Scientist: The site on this target, a MafI family immunity protein from an Acidimicrobiia bacterium, mixes acidic side chains with greasy and aromatic ones, mostly on helices. How does a binder cover the nonpolar patches without stranding those charges? Ours is a 93-residue minibinder.

Target sequence: MECSTSLAGVSDPCGLNGCALPWSSCDTGGMSAVDYDDLRGRLMALLIGFGDRLTAEQSRLGHEFLDHNELGLALEIMADWLAEDSAAIADSEHDAMVRLAADMGMDDRVVRVLGDIPRSG

Starting binder: SAVLHLSPGGALVLREERMIIVLIKVSDEIYEAAVTQRVEENGKPKSHVFRFIIYSDGTIEVDPESEPLDVLSEEDKERMYRFLREMFEIFRQ

Computed backbone of the complex, before any changes:
């Protein structure tokens, strides 16, 4: 089992309140203990700004990731959706996403996907 | 080839060429999964979001909030359910 498998049986101290305990941050994958509120706000602004370039369901899932501090996942999935749907983005939007990827210490894969997204200028 | 990892928030994430699956444990009895899947429609790729509820006994139900699965080929549905079952087994172990 490649994933270290210690997740089986993770206790849920917030389970009775509907709290999503698996969303707790015990392994950040290289993200520094920087201002989560700043990163979330920048990602939220991008998510909102994409407007109808994302479907309602895509936007809802993106918001859920941001609400649960899955900031890297939110960025990755927005990039994937824009690239897959060939939805053009402004240079400023592209640059903001690249900067976010860098600030979060994300894998080169995300930057490659961002490069595949068409540009509107 | 699939890449499987744990997110910082504790979600189990599988990334595959045309699909990303995120699985979370909601309670001792219920898990939730979100699947974003790329589908060719009229020669153009389009991403869809499917949602599932997985019970502790391994039963998988389509979440009422899910996009309809009928846009998927039977092959893609079978592959998606296989990954969901495999991820659930990993998560519960």
């Amino acid at each position: 089992m490649e994933c270290s498998t210690s997740l089986a049986g993770v206790s849920d101290p917030c389970g009775l309140n509907g709290c999503a305990l698996p969303w707790s941050s015990c392994d950040t994958g290289g993200m520094s203990a920087v201002d989560y509120d700043d990163l979330r706000g920048r990602l939220m602004a991008l998510l909102i700004g994409f407007g109808d370039r994302l479907t309602a369901e895509q936007s809802r899932l993106g918001h859920e990731f941001l609400d649960h501090n899955e900031l890297g996942l939110a960025l990755e999935i927005m990039a994937d959706w824009l690239a897959e749907d060939s939805a053009a983005i402004a240079d400023s939007e592209h640059d903001a996403m690249v900067r976010l990827a860098a600030d979060m210490g994300m894998d080169d894969r995300v930057v490659r996907v961002l490069g595949d997204i068409p540009r509107s200028g | 080839s699939a890449v499987l990892h744990l997110s910082p928030g504790g979600a189990l994430v599988l990334r595959e060429e045309r699909m990303i699956i995120v699985l979370i444990k909601v309670s001792d009895e219920i898990y939730e999964a979100a699947v974003t899947q790329r589908v060719e429609e009229n020669g153009k790729p389009k991403s869809h979001v499917f949602r599932f509820i997985i019970y502790s006994d391994g039963t998988i139900e389509v979440d009422p909030e899910s996009e309809p699965l009928d846009v998927l080929s039977e092959e893609d549905k079978e592959r998606m359910y296989r990954f969901l079952r495999e991820m659930f087994e990993i998560f519960r172990q």

Colleague: It begins by laying its strands against those helices. All the structures and effects on binding here are computed by a model, with nothing measured.

Scientist: Each variant comes from the parent, the best binder so far. What happens with isoleucine in place of Ser7, aspartate in place of Glu65 and threonine in place of Ile90?

Colleague: A large predicted loss, with no reliable placement on the target. In the parent, Ser7 rests against target Glu70, Glu65 pairs with target Arg60, and helical Ile90 makes no lasting contact. Any of the swaps could be responsible.

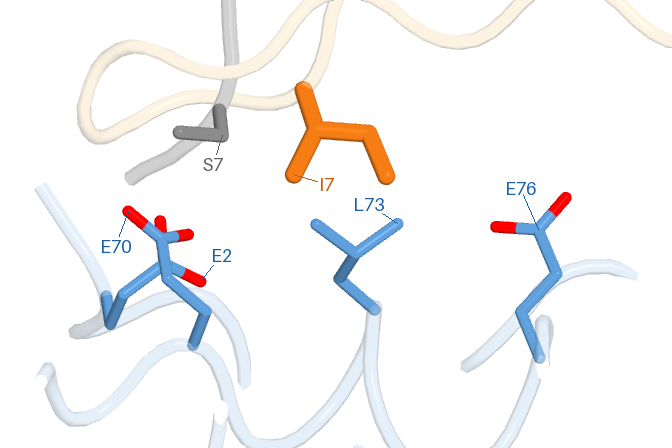
Isoleucine in place of Ser7 near target Glu70, Leu73 and Glu76, with the old side chain gray, the new one orange and target residues blue. Here and below, any dashes link polar atoms that lie close in one sampled model; the text counts only contacts that most of the models share.

Scientist: And phenylalanine in place of Leu6, alanine in place of Pro8 and methionine in place of Lys25?

Colleague: Predicted binding is about the same. Strand positions 6 and 25 have no steady partner before or after, and the loop gives up only Pro8's faint touch on target Glu70. The binder shifts and its Arg15 gains a salt bridge to target Asp80, without evident benefit.

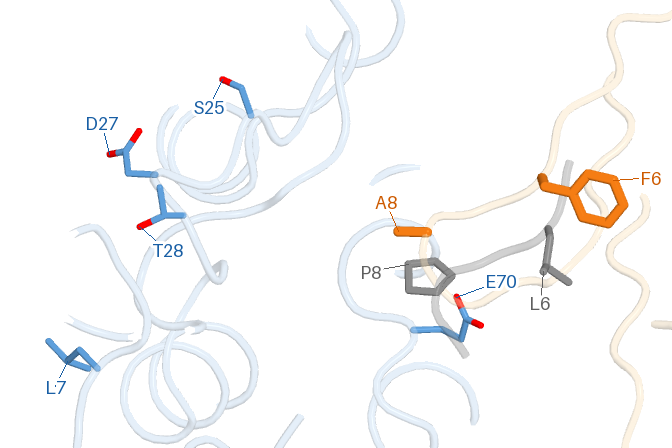
Alanine in place of Pro8 and phenylalanine in place of Leu6, with target Leu7 and Glu70.

Scientist: What about histidine in place of Ser47, on the fifth strand?

Colleague: Computed binding goes down. Serine hydrogen-bonds to target Glu84. Histidine keeps that bond, adds one to target Asp85 and lies against target Gln58 and Trp81. The contacts don't explain the loss, though the larger ring may be what moves the binder.

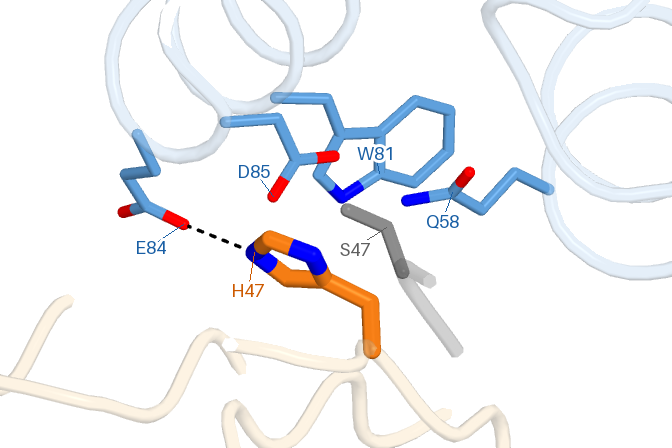
Histidine in place of Ser47, with target Gln58, Trp81, Glu84 and Asp85.

Scientist: Arginine in place of Gly10, on the second strand?

Colleague: Predicted binding is much weaker, and the model cannot settle on a docking position. Gly10 has no regular target partner. Perhaps arginine lacks room, or the backbone needs a shape that only glycine adopts easily.

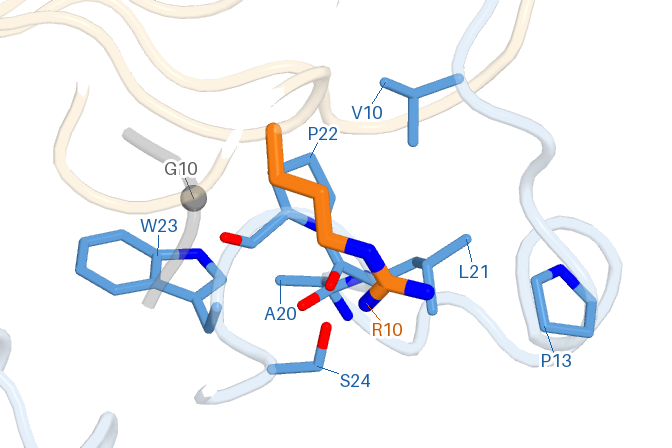
Arginine in place of Gly10, laid onto the parent's pose, with target Pro13, Leu21 and Trp23.

Scientist: Suppose we have phenylalanine in place of Ser7, asparagine in place of Ser47 and lysine in place of Arg51.

Colleague: Computed binding falls steeply, again without a trustworthy pose. These positions face target Glu70, Glu84 and Glu64, respectively. Both variants with a bulky hydrophobe at position 7 fare badly, but neither isolates that swap.

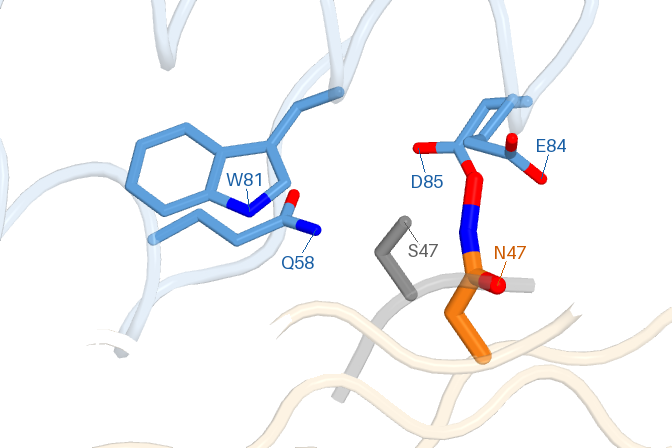
Asparagine in place of Ser47, with target Gln58, Trp81, Glu84 and Asp85.

Scientist: How does proline in place of Ala2 do?

Colleague: It leaves predicted binding essentially level. Neither residue holds on to the target from this terminal loop, which seems to tolerate a stiffer backbone.

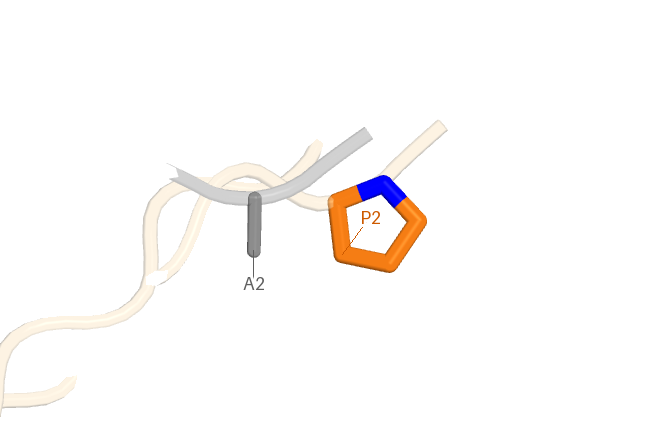
Proline in place of Ala2, with no target residue close enough to draw.

Scientist: And tyrosine in place of Lys44?

Colleague: There is no real change in computed binding. Although it belongs to the fifth strand, this position has no steady target contact with either side chain, so the lost charge probably matters little.

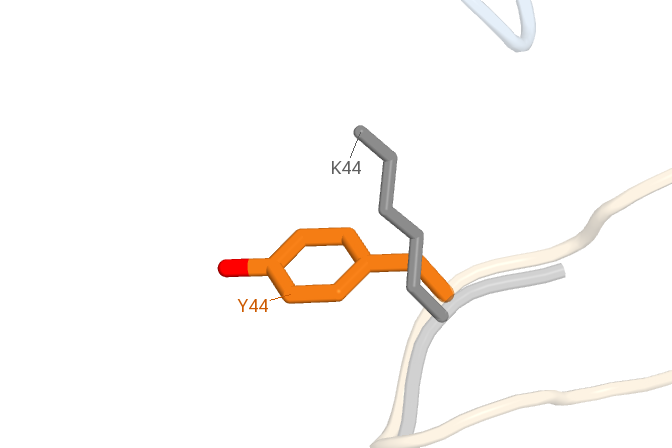
Tyrosine in place of Lys44, with the old binder laid onto the new pose and no target residue near enough to show.

Scientist: What does asparagine in place of Ala11 bring?

Colleague: A predicted loss. Alanine, on the second strand, has no firm contact, while asparagine hydrogen-bonds to target Glu70 and the backbone of target His68. But the binder shifts, its Glu32 comes near target Glu64, and its Val49 leaves target Glu57. Repulsion and lost packing may outweigh the new bonds.

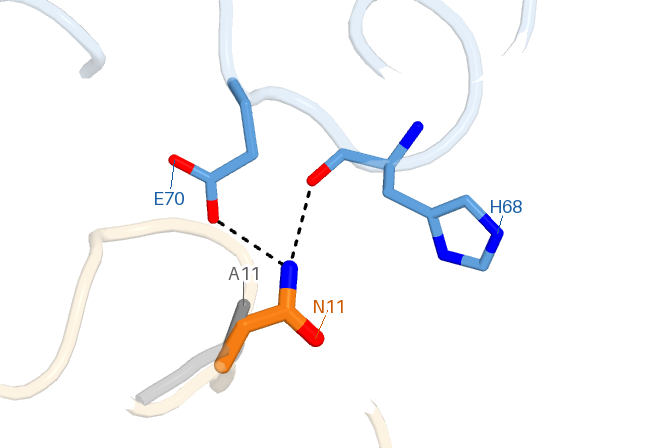
Asparagine in place of Ala11, with target His68 and Glu70 and the old binder laid onto the new pose.

Scientist: Asparagine in place of Leu6?

Colleague: Predicted binding is weaker. Neither side chain engages the target steadily, so contacts offer no explanation. Since the variant with phenylalanine here holds level, the first strand may need a hydrophobic residue for its own structure.

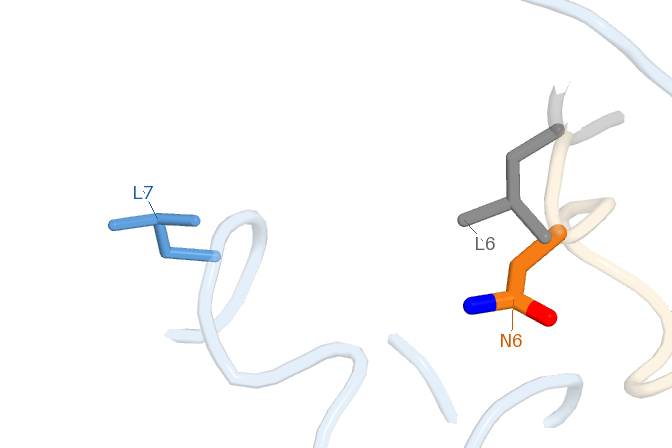
Asparagine in place of Leu6, with target Leu7.

Scientist: Next door, what about arginine in place of His5?

Colleague: Computed binding goes up, and this becomes the parent. Histidine has no stable partner, whereas arginine forms a salt bridge with target Glu76. Its length and dependable positive charge plausibly suit this acidic surface. Binder Arg15 also reaches target Asp80, but that pairing appears in variants without a predicted gain too.

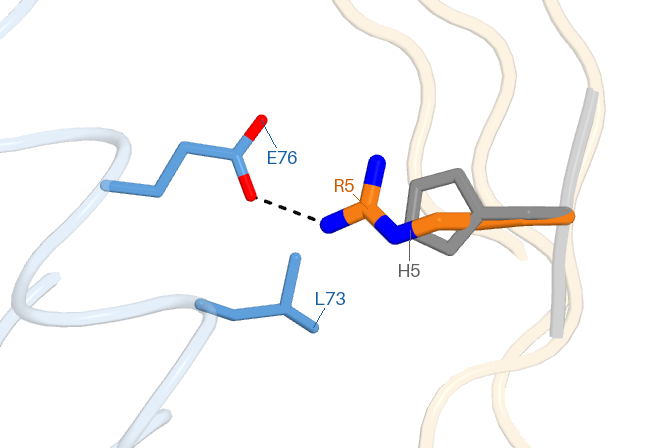
Arginine in place of His5, with target Leu73 and Glu76 and the old binder laid onto the new pose.

Scientist: With Arg5 kept, how does glycine in place of Ala34 fare?

Colleague: The predicted loss is large, and no dependable pose emerges. Alanine's methyl group, on the fourth strand, sits against target Leu61. Glycine removes it and may loosen the strand, which this parent apparently cannot absorb.

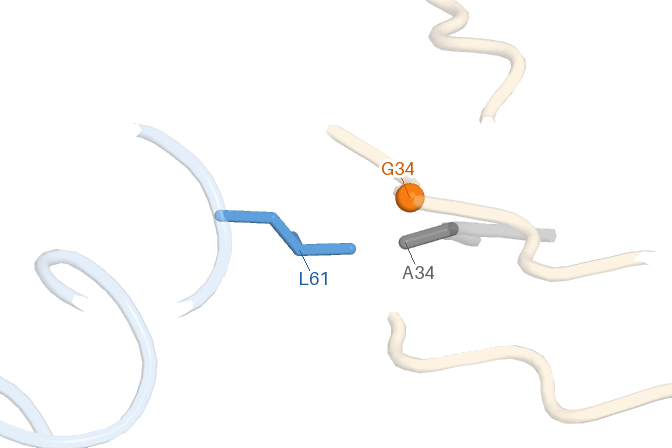
Glycine in place of Ala34, with target Leu61.

Scientist: And phenylalanine in place of Val49?

Colleague: Computed binding drops sharply. From the fifth strand, valine touches target Glu57 and Gln58, and the ring extends that to target Leu61 and Trp81. Meanwhile binder Arg5 trades target Glu76 for Glu70, and binder Arg15 loses target Asp80. The added bulk may force a poorer overall fit.

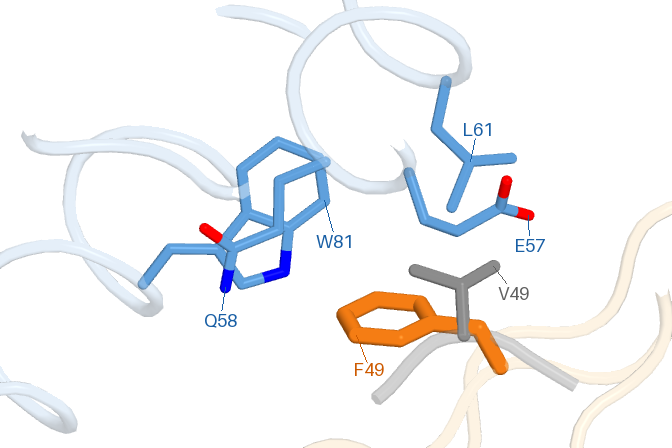
Phenylalanine in place of Val49, with target Glu57, Gln58, Leu61 and Trp81.

Scientist: Consider leucine in place of Ile20, lysine in place of Arg51 and tyrosine in place of Glu65.

Colleague: Predicted binding is stronger, so all three pass into the new parent. Lysine keeps the salt bridge to target Glu64 without arginine's close approach to the like-charged target Arg60. Tyrosine lies against that Arg60 from a loop where glutamate only grazes it in the parent. On the third strand, leucine merely brushes target Ile77, which isoleucine contacts more fully. Better accommodation of Arg60 may help, but no swap can be credited alone.

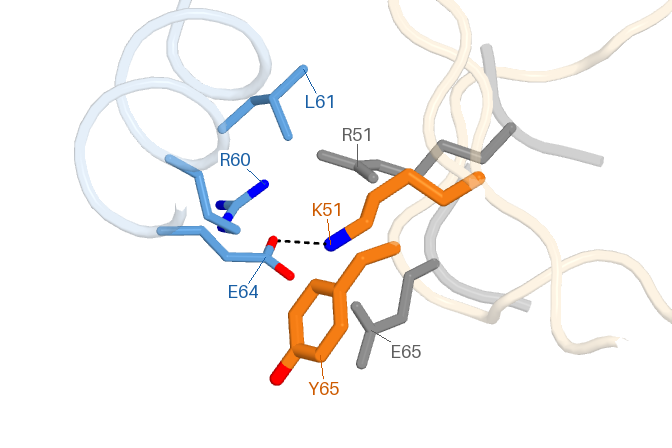
Lysine in place of Arg51 and tyrosine in place of Glu65, with target Arg60, Leu61 and Glu64.

Scientist: What follows from asparagine in place of Thr36?

Colleague: Weaker predicted binding. Both hydrogen-bond to target Trp81, but asparagine leans on target Ile77 where threonine leans on the tryptophan itself. The backbone of binder Ser47 also exchanges bonds to target Gln58 and Asp85 for one to Glu84. Threonine's branched shape may suit the fourth strand and the neighboring ring better.

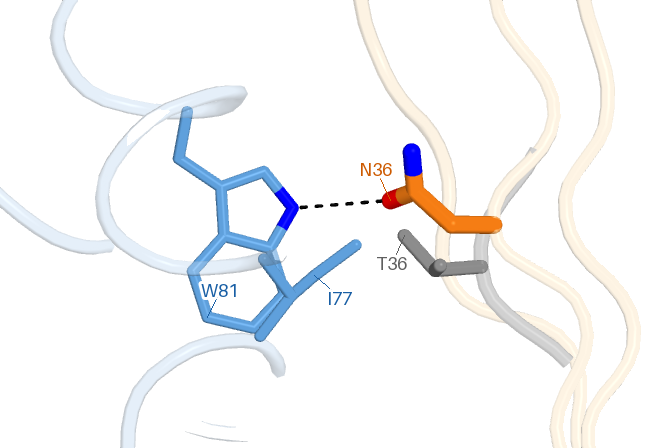
Asparagine in place of Thr36, with target Ile77 and Trp81.

Scientist: How about leucine in place of Val22, glycine in place of Ala34 and arginine in place of Lys51?

Colleague: Together they give a predicted gain and make the new parent. On the third strand, leucine keeps valine's contact with target Phe65 and trades target Leu73 for Glu64. Glycine scarcely reaches target Leu61. The restored arginine pairs with target Glu64 and lies against Arg60 despite their like charges. Binder Arg5 moves from target Glu76 to Glu70.

The glycine swap is a large predicted loss alone in an earlier parent, so context evidently matters. Leucine may compensate for the missing packing, though nothing isolates that.

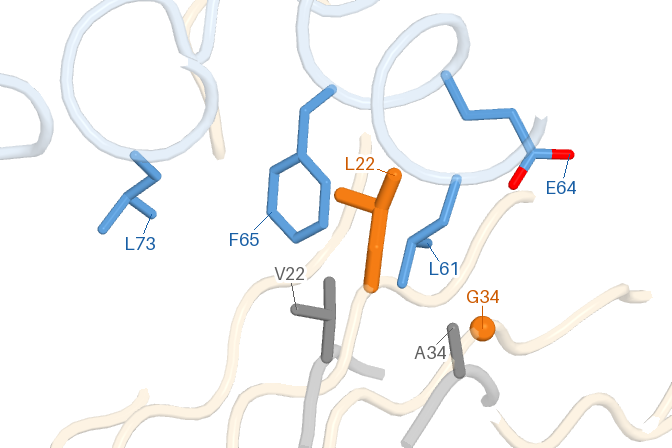
Leucine in place of Val22 and glycine in place of Ala34, with target Leu61, Glu64, Phe65 and Leu73.

Scientist: And tyrosine in place of Arg5, arginine in place of Ile24 and isoleucine in place of Thr36?

Colleague: Computed binding goes down a long way. Tyrosine reduces the salt bridge with target Glu70 to a hydrogen bond. Arginine, on the third strand, stays against target His68 and turns packing on target Glu64 into a salt bridge. Ile36 adds nonpolar contact but cannot hydrogen-bond to target Trp81. The lost polar interactions may dominate, but the swaps can't be separated.

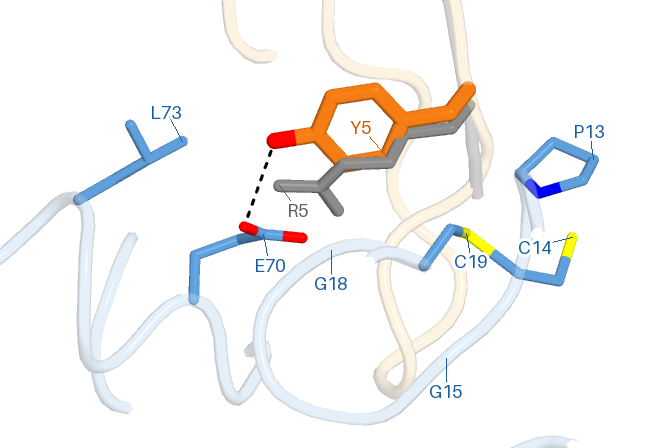
Tyrosine in place of Arg5, with target Gly18, Cys19 and Glu70.

Scientist: Which design comes out best overall?

Colleague: The one carrying Arg5, Leu20, Leu22, Gly34 and Tyr65, with Arg51 restored. Its predicted binding is far stronger than the starting binder's, and its interface is modelled with confidence.

Final binder: SAVLRLSPGGALVLREERMLILLIKVSDEIYEAGVTQRVEENGKPKSHVFRFIIYSDGTIEVDPYSEPLDVLSEEDKERMYRFLREMFEIFRQ

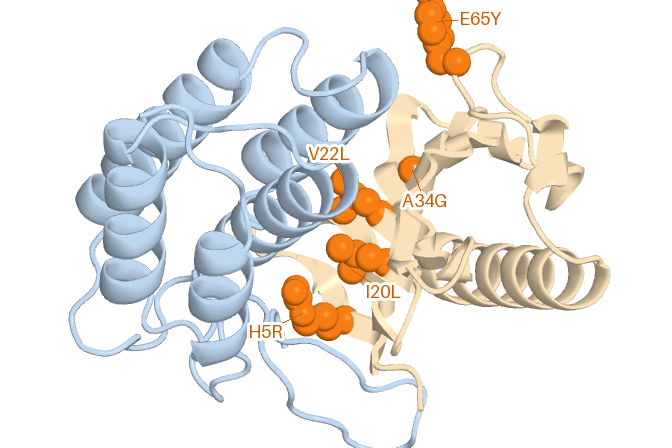
The whole final complex, with the target pale blue, the binder pale orange and side chains that differ from the start as orange spheres.

Scientist: So what does this target want from a binder?

Colleague: The predictions favor long, positive side chains facing its acids. Binder Arg5 meets target Glu70, Arg15 meets Glu76, Arg38 meets Asp80 and Glu84, Lys46 meets Asp85, and Arg51 meets Glu64. Among these, only Arg5 has a predicted gain of its own, and lysine is also tolerated at 51.

Between the charges, they favor moderate hydrophobes: binder Leu20 and Leu22 on target Phe65, Ile24 against target His68, and Val49 on target Leu61 and Trp81. Small hydroxyl residues supply hydrogen bonds, from binder Ser7 to the target's His68 backbone, Thr36 to its Trp81 and Ser47 to its Glu84.

They disfavor arginine at binder position 10, asparagine at 6, 11 or 36, rings at 47 or 49, and possibly bulk at 7. Glycine at 34 is supported only alongside the accompanying swaps. Above all, they favor preserving the fit of the whole sheet, since extra contacts at one position often come with weaker predicted binding.